# Nanobody substitutions against a Lysobacter sigma factor domain

The surface this nanobody covers is mostly helical, a patch of aromatic and small hydrophobic side chains interspersed with charged ones. It belongs to an RNA polymerase sigma factor 70 region 4 type 2 domain-containing protein from Lysobacter. All structures and outcomes here are computed predictions, and none comes from an assay.

Target sequence: MDADFPLPFDKRLPTPAERVWAEFLSVLDALPPTARAAFMLHDVFGATLEDVSNVLGQPPAACREQLAMARRCAHEHARRLASPTRPS

Starting nanobody: QVQLVESGGGLVQPGGSLRLSCAASGFTFGINIMNWYRQVPGQGLEWVTSIFPRGFTLYADSVKGRFTVSRDNPKSTVSLQMNSLKPEDTGVYYCMAFIFGLRITDHWGQGTQVTVSS

Predicted complex (target, then binder):
């Protein structure tokens, strides 16, 4: 019944993709901010390690360590992605 | 317009292998997270694996060690190599893309059937 034009400005209803993405991001909340940022820039948005190093103001070796920390965290909590909730 | 087309499904015996492919078009492929889901008859969708733009991968415990996801960004394709297949792997396999725009949206293919049976 909701065929009308309700939603470009309805910020209260996340899309299914936004719900899954928010749940994944919550897995990363325990990380230090720089480790989360390194992962988001490099693994999610495709920046090079050099770009990450420049953006964060840290040497590449530190960025690799922060990426490794974030990747381990994501592996440990990947089960959250395995239980999608379907609307009924 | 976003389009995802899965292929490579079929009938295979337990212990066998299949390689699925997902051809993507209508968006900038190399900057999106790509996913495989499966639907077992009578059950909901189950997440199988994700692959990130630079090749970081995550797997469901039920497939880890048996399945390998890969992507070819120049060719806009994602592949799923499935080894040591079990009857429990039977289902319709869907490719899904997260696309980051003003909102995050999910886009799904139409699926390819995988049947693991003697």
């Amino acid at each position: 019944m909701d065929a009308d034009f309700p939603l470009p400005f309805d910020k209260r209803l996340p899309t299914p993709a936004e719900r899954v993405w928010a749940e994944f991001l919550s897995v990363l909340d325990a990380l230090p901010p720089t480790a989360r940022a390194a992962f988001m820039l490099h693994d999610v948005f495709g920046a090079t390690l050099e770009d990450v190093s420049n953006v964060l103001g840290q040497p590449p070796a530190a960025c690799r360590e922060q990426l490794a920390m974030a990747r381990r965290c994501a592996h440990e909590h990947a089960r959250r992605l395995a239980s999608p909730t379907r609307p009924s | 317009q976003v389009q995802l087309v899965e292929s490579g499904g079929g009938l295979v015996q337990p212990g066998g292998s299949l390689r699925l492919s997902c051809a993507a078009s209508g968006f900038t492929f190399g900057i999106n997270i790509m996913n495989w889901y499966r639907q077992v008859p009578g059950q909901g969708l189950e997440w199988v694996t994700s692959i990130f733009p630079r090749g970081f991968t995550l797997y469901a415990d039920s497939v880890k060690g048996r399945f390998t996801v890969s992507r070819d960004n120049p060719k806009s394709t994602v592949s799923l190599q499935m080894n040591s297949l079990k009857p429990e792997d039977t289902g319709v396999y869907y490719c899904m893309a997260f696309i980051f725009g003003l909102r995050i949206t999910d886009h799904w293919g139409q699926g390819t059937q995988v049947t693991v049976s003697s």

Numbering runs sequentially along each chain, without an antibody numbering scheme. At the start, the binder's CDR2 loop lies against target residues including F39, D43 and V44 and reaches the helix bearing A74, H75 and A78. Its CDR3 loop meets the target around A17, E18 and W21. Each step makes substitutions in the running best, initially the starting nanobody, and is compared with it.

1. Two CDR3 residues change: R to D at position 103 and I to S at position 104. R103 forms a salt bridge with target E18 and a hydrogen bond to the backbone of L13. I104 rests on target W21 while its backbone bonds to T15 and E18. The variant ranks far lower, and its placement on the target is unreliable. An acid facing E18 and a lost hydrophobic contact could each contribute.

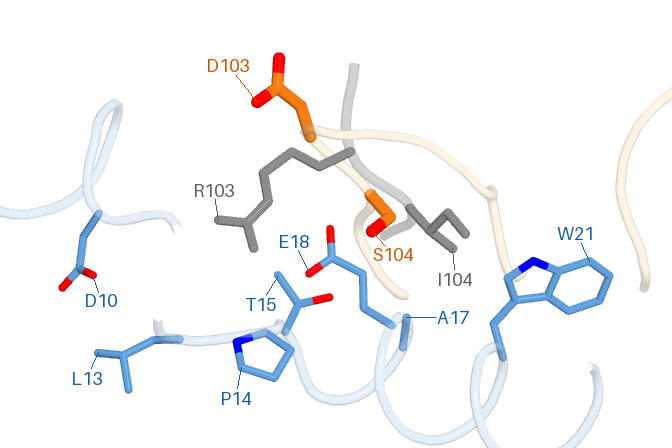
R to D at position 103 and I to S at position 104, overlaid on the earlier pose near target E18 and W21, with old side chains gray, new ones orange and target residues blue. Here and below, any dashes link polar atoms that lie close in one sampled model; the text counts only contacts that most of the models share.

2. The same pair, which touches target L13, T15, E18 and W21, now takes R to N at position 103 and I to P at position 104. Computed binding drops steeply, leaving no trustworthy binding geometry. Asparagine cannot form a salt bridge and proline has no backbone NH to donate, so either substitution may be responsible.

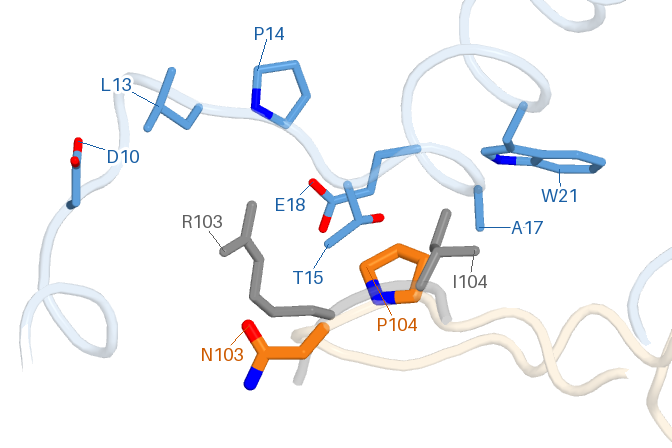
R to N at position 103 and I to P at position 104, overlaid on the earlier pose near target T15, E18 and W21.

3. This step combines P to A at position 53, in CDR2, with T to S at position 105, in CDR3. P53 sits against target V44, and T105 only grazes A17. The modelled interface improves, and both substitutions enter the running best. A53 makes a backbone-to-backbone hydrogen bond with target D43, S105 has no lasting contact, and binder framework residue Y37 gains a bond to the backbone of target L81. The new bonds may help, but neither substitution can be credited separately.

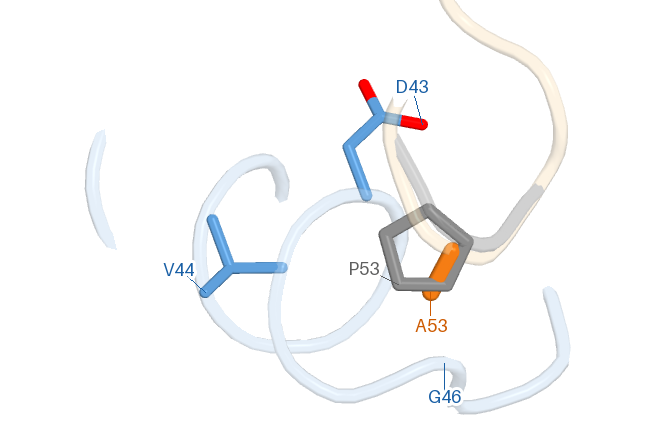
P to A at position 53, beside target D43, V44 and G46.

4. Within CDR2, the substitutions are F to Y at position 52 and L to T at position 58. F52 nestles among target W21, F24, F39, D43 and V44, while L58 covers A74, H75 and A78. The result scores far below the running best and cannot be positioned with confidence. Both substitutions bring a hydroxyl into largely hydrophobic surroundings, where burying it may be costly.

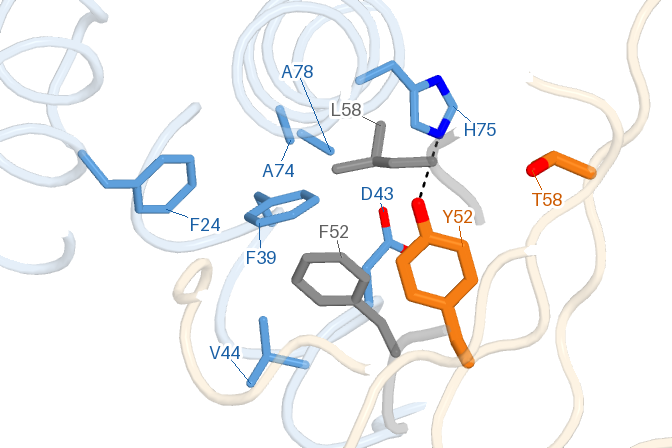
F to Y at position 52 and L to T at position 58, with target F24, F39, V44 and A78.

5. Next come F to A at position 56 and L to M at position 102. In CDR2, F56 touches target F39, D43, R71, A74 and H75, whereas L102 in CDR3 has no consistent partner. The modelled interface deteriorates badly, and no dependable arrangement emerges. Removing the well-surrounded ring is the likelier cause, though the pairing leaves that unproven.

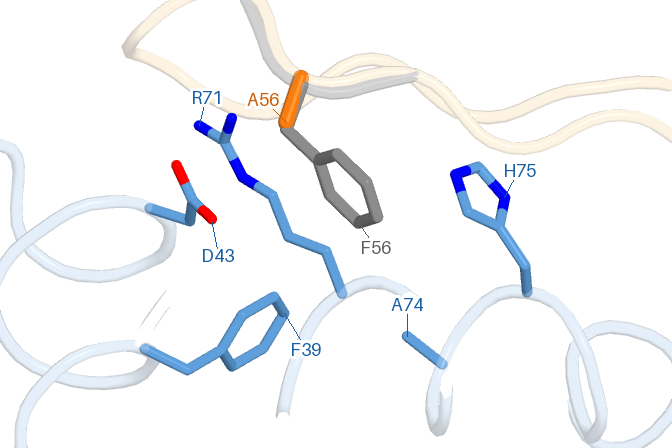
F to A at position 56, overlaid on the earlier pose among target F39, D43, R71, A74 and H75.

6. Here F to I at position 56 accompanies R to N at position 103. The phenylalanine lies among target F39, R71, H75 and their neighbours, and the arginine pairs with E18. This variant ranks much lower, with its docking uncertain. Two separate parts of the interface are altered, and either could account for the loss.

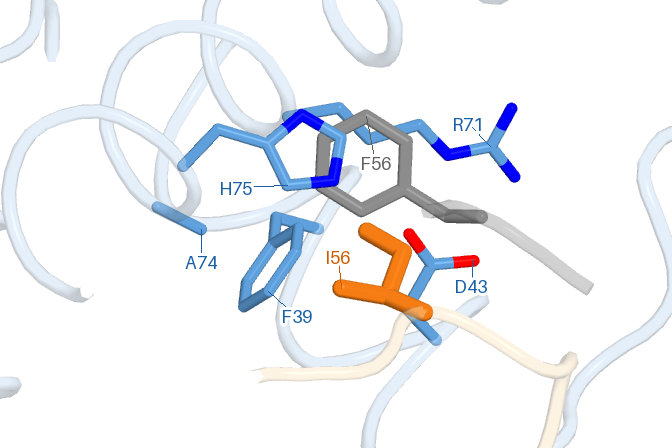
F to I at position 56, near target F39, R71 and H75.

7. On its own, F to I at position 56 replaces the ring that contacts target F39, D43, R71, A74 and H75. Computed binding goes down sharply, again without a credible placement. This substitution alone is therefore enough for a loss like that in step 6. Hydrophobicity seems insufficient here, perhaps because a short, branched side chain cannot match the reach and flat face of a ring.

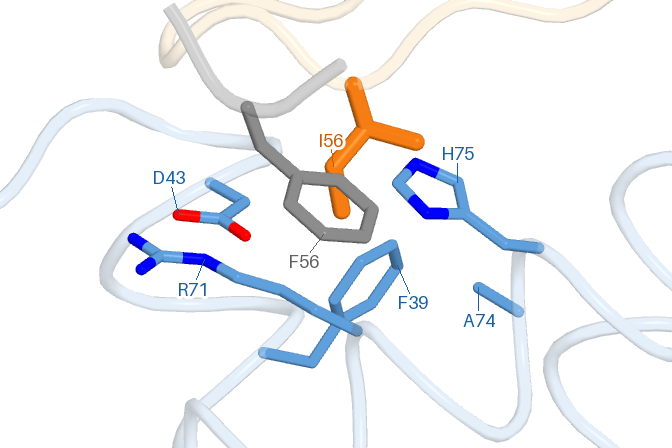
F to I at position 56, surrounded by target F39, D43, R71, A74 and H75.

8. The substitutions are S to Y at position 50, in CDR2, and R to K at position 103. S50 only brushes target L81, while R103 holds its salt bridge to E18. The design scores below the running best. The binder settles differently: Y50 meets target F24, K103 finds no stable partner, and binder Y37 loses its bond to target L81. The bulky tyrosine may displace the binder, or lysine may be a poor stand-in for arginine despite sharing its charge.

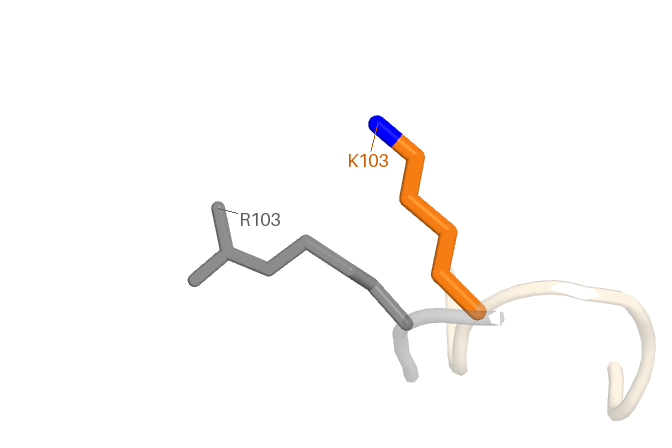
R to K at position 103, with the old binder overlaid on the new pose and no target residue near enough to draw.

9. CDR3 receives F to R at position 98 and R to D at position 103. F98 lies against target A17 and V20, and R103 against E18. The modelled interface deteriorates greatly. In a changed orientation, R98 reaches target W21 and D103 makes no persistent contact. Binder Y37 and L45 pick up target A17 and P16, but the contacts of binder I104 with W21 and D106 with A17 disappear, as does the Y37 bond to L81. Charging a hydrophobic position and reversing the charge near E18 are both plausible causes.

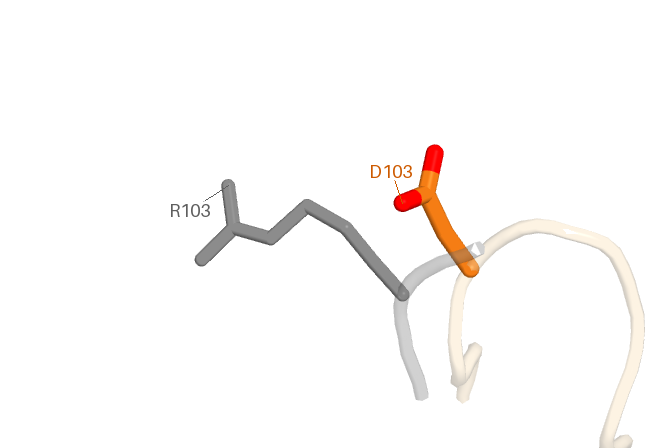
R to D at position 103, with the old binder overlaid on the new pose and no target residue within drawing range.

10. This step pairs R to N at position 54, in CDR2, with D to Q at position 106, in CDR3. R54 lies along target H42 and G46, and D106 touches A17. The variant ranks far lower and has no well-defined position on the target. Asparagine may be too short to keep the arginine's contacts, but the effects of the two substitutions cannot be separated.

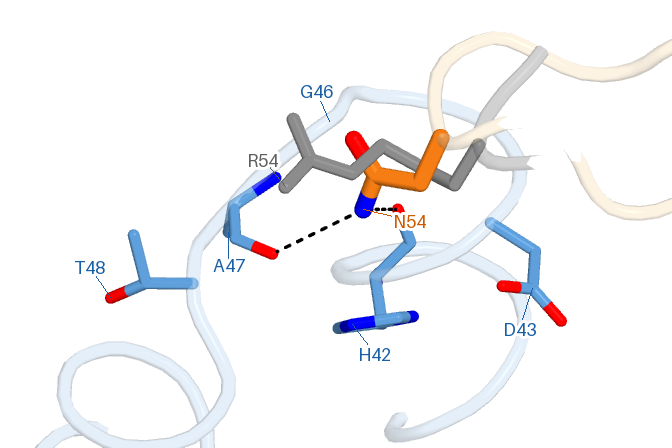
R to N at position 54, near target H42, D43 and G46.

11. A single substitution, F to Q at position 56, puts an amide where the ring meets target F39, D43, R71, A74 and H75. Computed binding falls a long way, and the predicted complex is unreliable. Although some of these neighbours are polar, glutamine evidently cannot replace the ring. Together with the alanine and isoleucine results, this suggests a need for a broad aromatic surface.

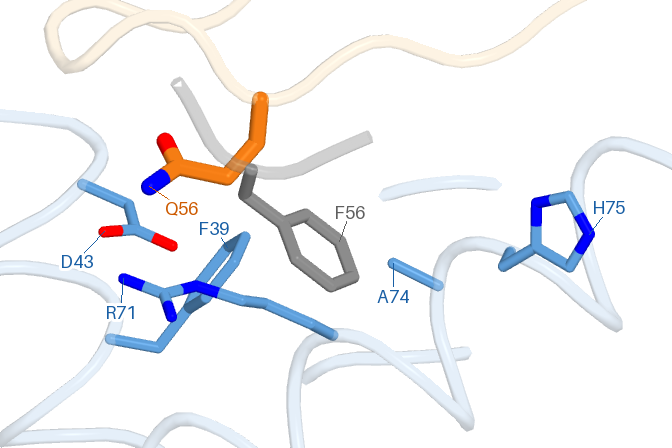
F to Q at position 56, among target F39, D43, R71, A74 and H75.

12. Now the substitutions are F to V at position 52 and L to Y at position 58. F52 contacts the target cluster around W21, F39 and V44, and L58 covers A74, H75 and A78. The pair scores far below the running best, with no convincing fit. Valine may leave a gap at one site, and tyrosine may crowd the other.

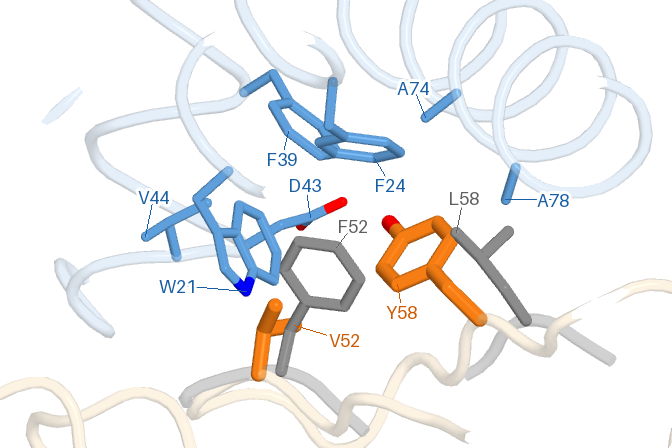
F to V at position 52 and L to Y at position 58, with target W21, F39, V44, A74 and A78.

13. In CDR3, F to P at position 100 replaces a ring resting on target W21 and V44. Computed binding goes up, and the proline joins the running best. P100 itself just skims target F45, but binder S50 and F98 now contact target W21, and binder Y37 hydrogen-bonds to it instead of L81. Binder F52 loses touch with target F24. The benefit looks indirect: a smaller, more rigid residue may let the rest of the binder close around the tryptophan.

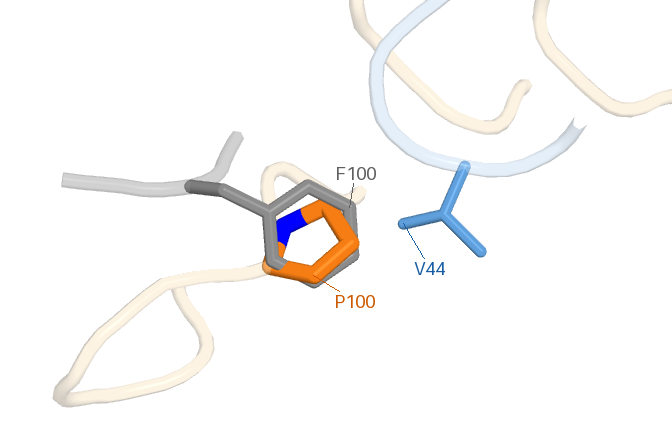
F to P at position 100, near target V44, with the old binder overlaid on the new pose.

14. The substitution L to I at position 58 changes a side chain that now touches target F24 as well as A74, H75 and A78. The design ranks much lower, and its binding mode becomes uncertain. These residues are isomers, so shape is the likely issue. Isoleucine branches closer to the backbone and may fit poorly against the helix, consistent with the earlier losses involving threonine and tyrosine here.

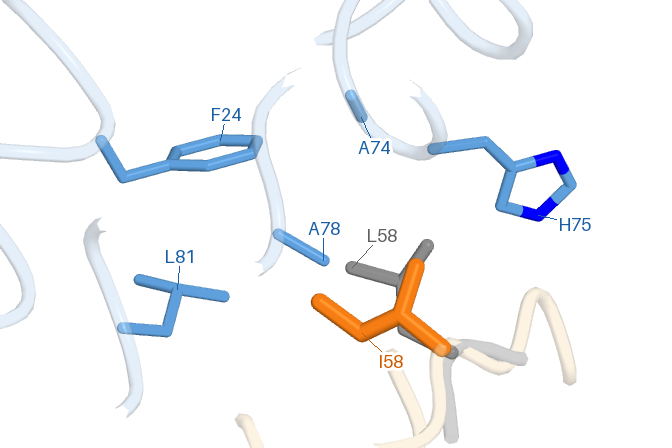
L to I at position 58, facing target F24, A74, H75 and A78.

15. CDR3 takes F to M at position 98 and I to H at position 104. F98 now leans on target E18 and W21, while I104 is only in light contact with R12 and E18. The modelled interface deteriorates markedly. The binder moves, with M98 still on target W21 and H104 grazing P8 and D10. Binder F52 regains target F24, and binder R54 bonds to the backbones of G46 and A47. However, binder Y37 and S50 let go of W21, and R103 loses a bond to the backbone of target R12. Those losses may outweigh the gains.

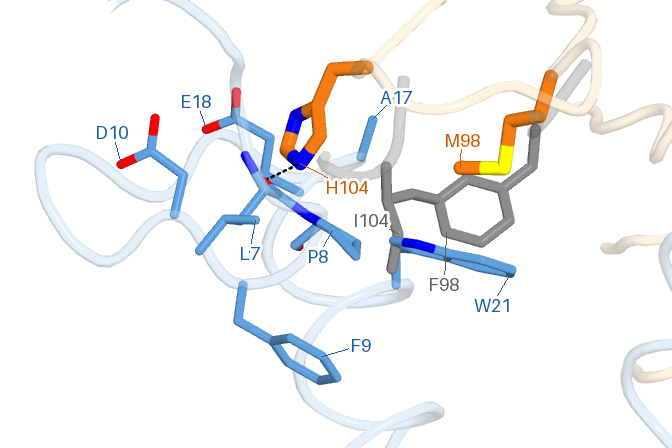
F to M at position 98 and I to H at position 104, with target P8, D10, E18 and W21.

16. With A to P at position 53, the starting residue replaces the alanine whose backbone bonds to target D43. The variant scores about level with the running best, which keeps its alanine. P53 returns to target V44, binder R54 bonds to the backbone of G46, and binder P100 reaches L25, while the bond from binder Y37 to target W21 is lost. These exchanges seem to balance, so the D43 bond appears dispensable in this background.

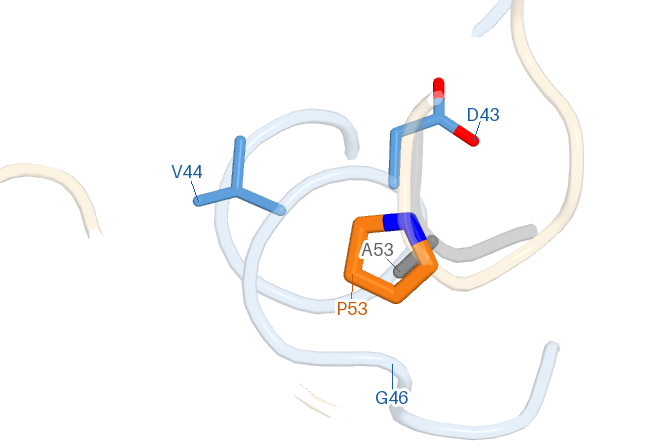
A to P at position 53, beside target D43, V44 and G46.

17. This step joins F to I at position 52 with F to A at position 98. F52 touches target W21, F39, D43 and V44, and F98 touches E18 and W21. Computed binding goes down heavily, and the binder cannot be reliably placed. Both rings flank W21, so shrinking them together probably strips away much of its hydrophobic cover.

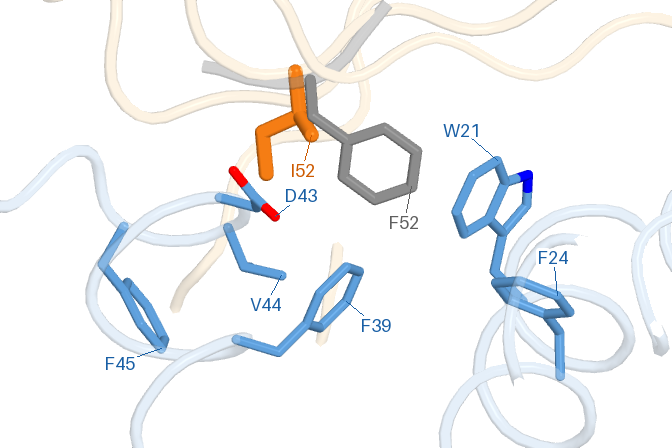
F to I at position 52, overlaid on the earlier pose among target W21, F24, F39 and V44.

The best design overall is the one from step 13, carrying P to A at position 53, F to P at position 100 and T to S at position 105. It ranks far higher than the starting nanobody, and its interface is predicted with confidence.

Final nanobody: QVQLVESGGGLVQPGGSLRLSCAASGFTFGINIMNWYRQVPGQGLEWVTSIFARGFTLYADSVKGRFTVSRDNPKSTVSLQMNSLKPEDTGVYYCMAFIPGLRISDHWGQGTQVTVSS

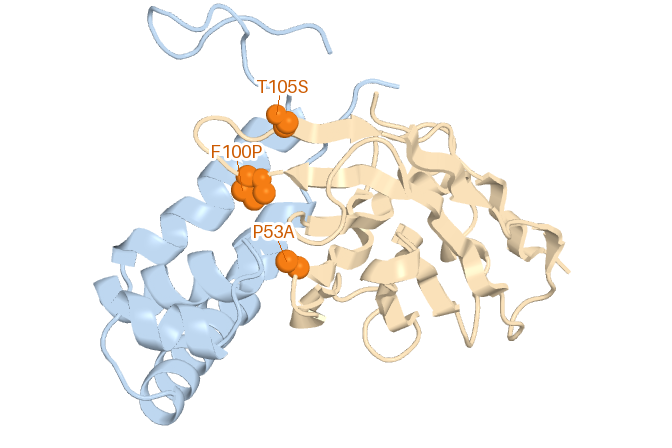
The final complex, with the target pale blue, the binder pale orange and side chains that differ from the start shown as orange spheres.

The predictions favor a binder whose CDR2 closely fits the target's hydrophobic surface. The clearest preferences are phenylalanine at position 56, between target F39, R71 and H75, and leucine at position 58, over target A74 and A78. Avoid small, branched or polar replacements at 56, and even isoleucine at 58.

Target W21 appears best surrounded by binder I33, Y37, S50, F52 and F98, with proline preferred to phenylalanine at position 100. Position 53 accepts alanine or proline. The predictions also favor keeping F52 and F98, along with R103, which forms salt bridges to target D10 and E18 in the final model. That advice is less certain, because these positions only changed alongside others, but every variant that replaced either ring or this arginine ranks lower.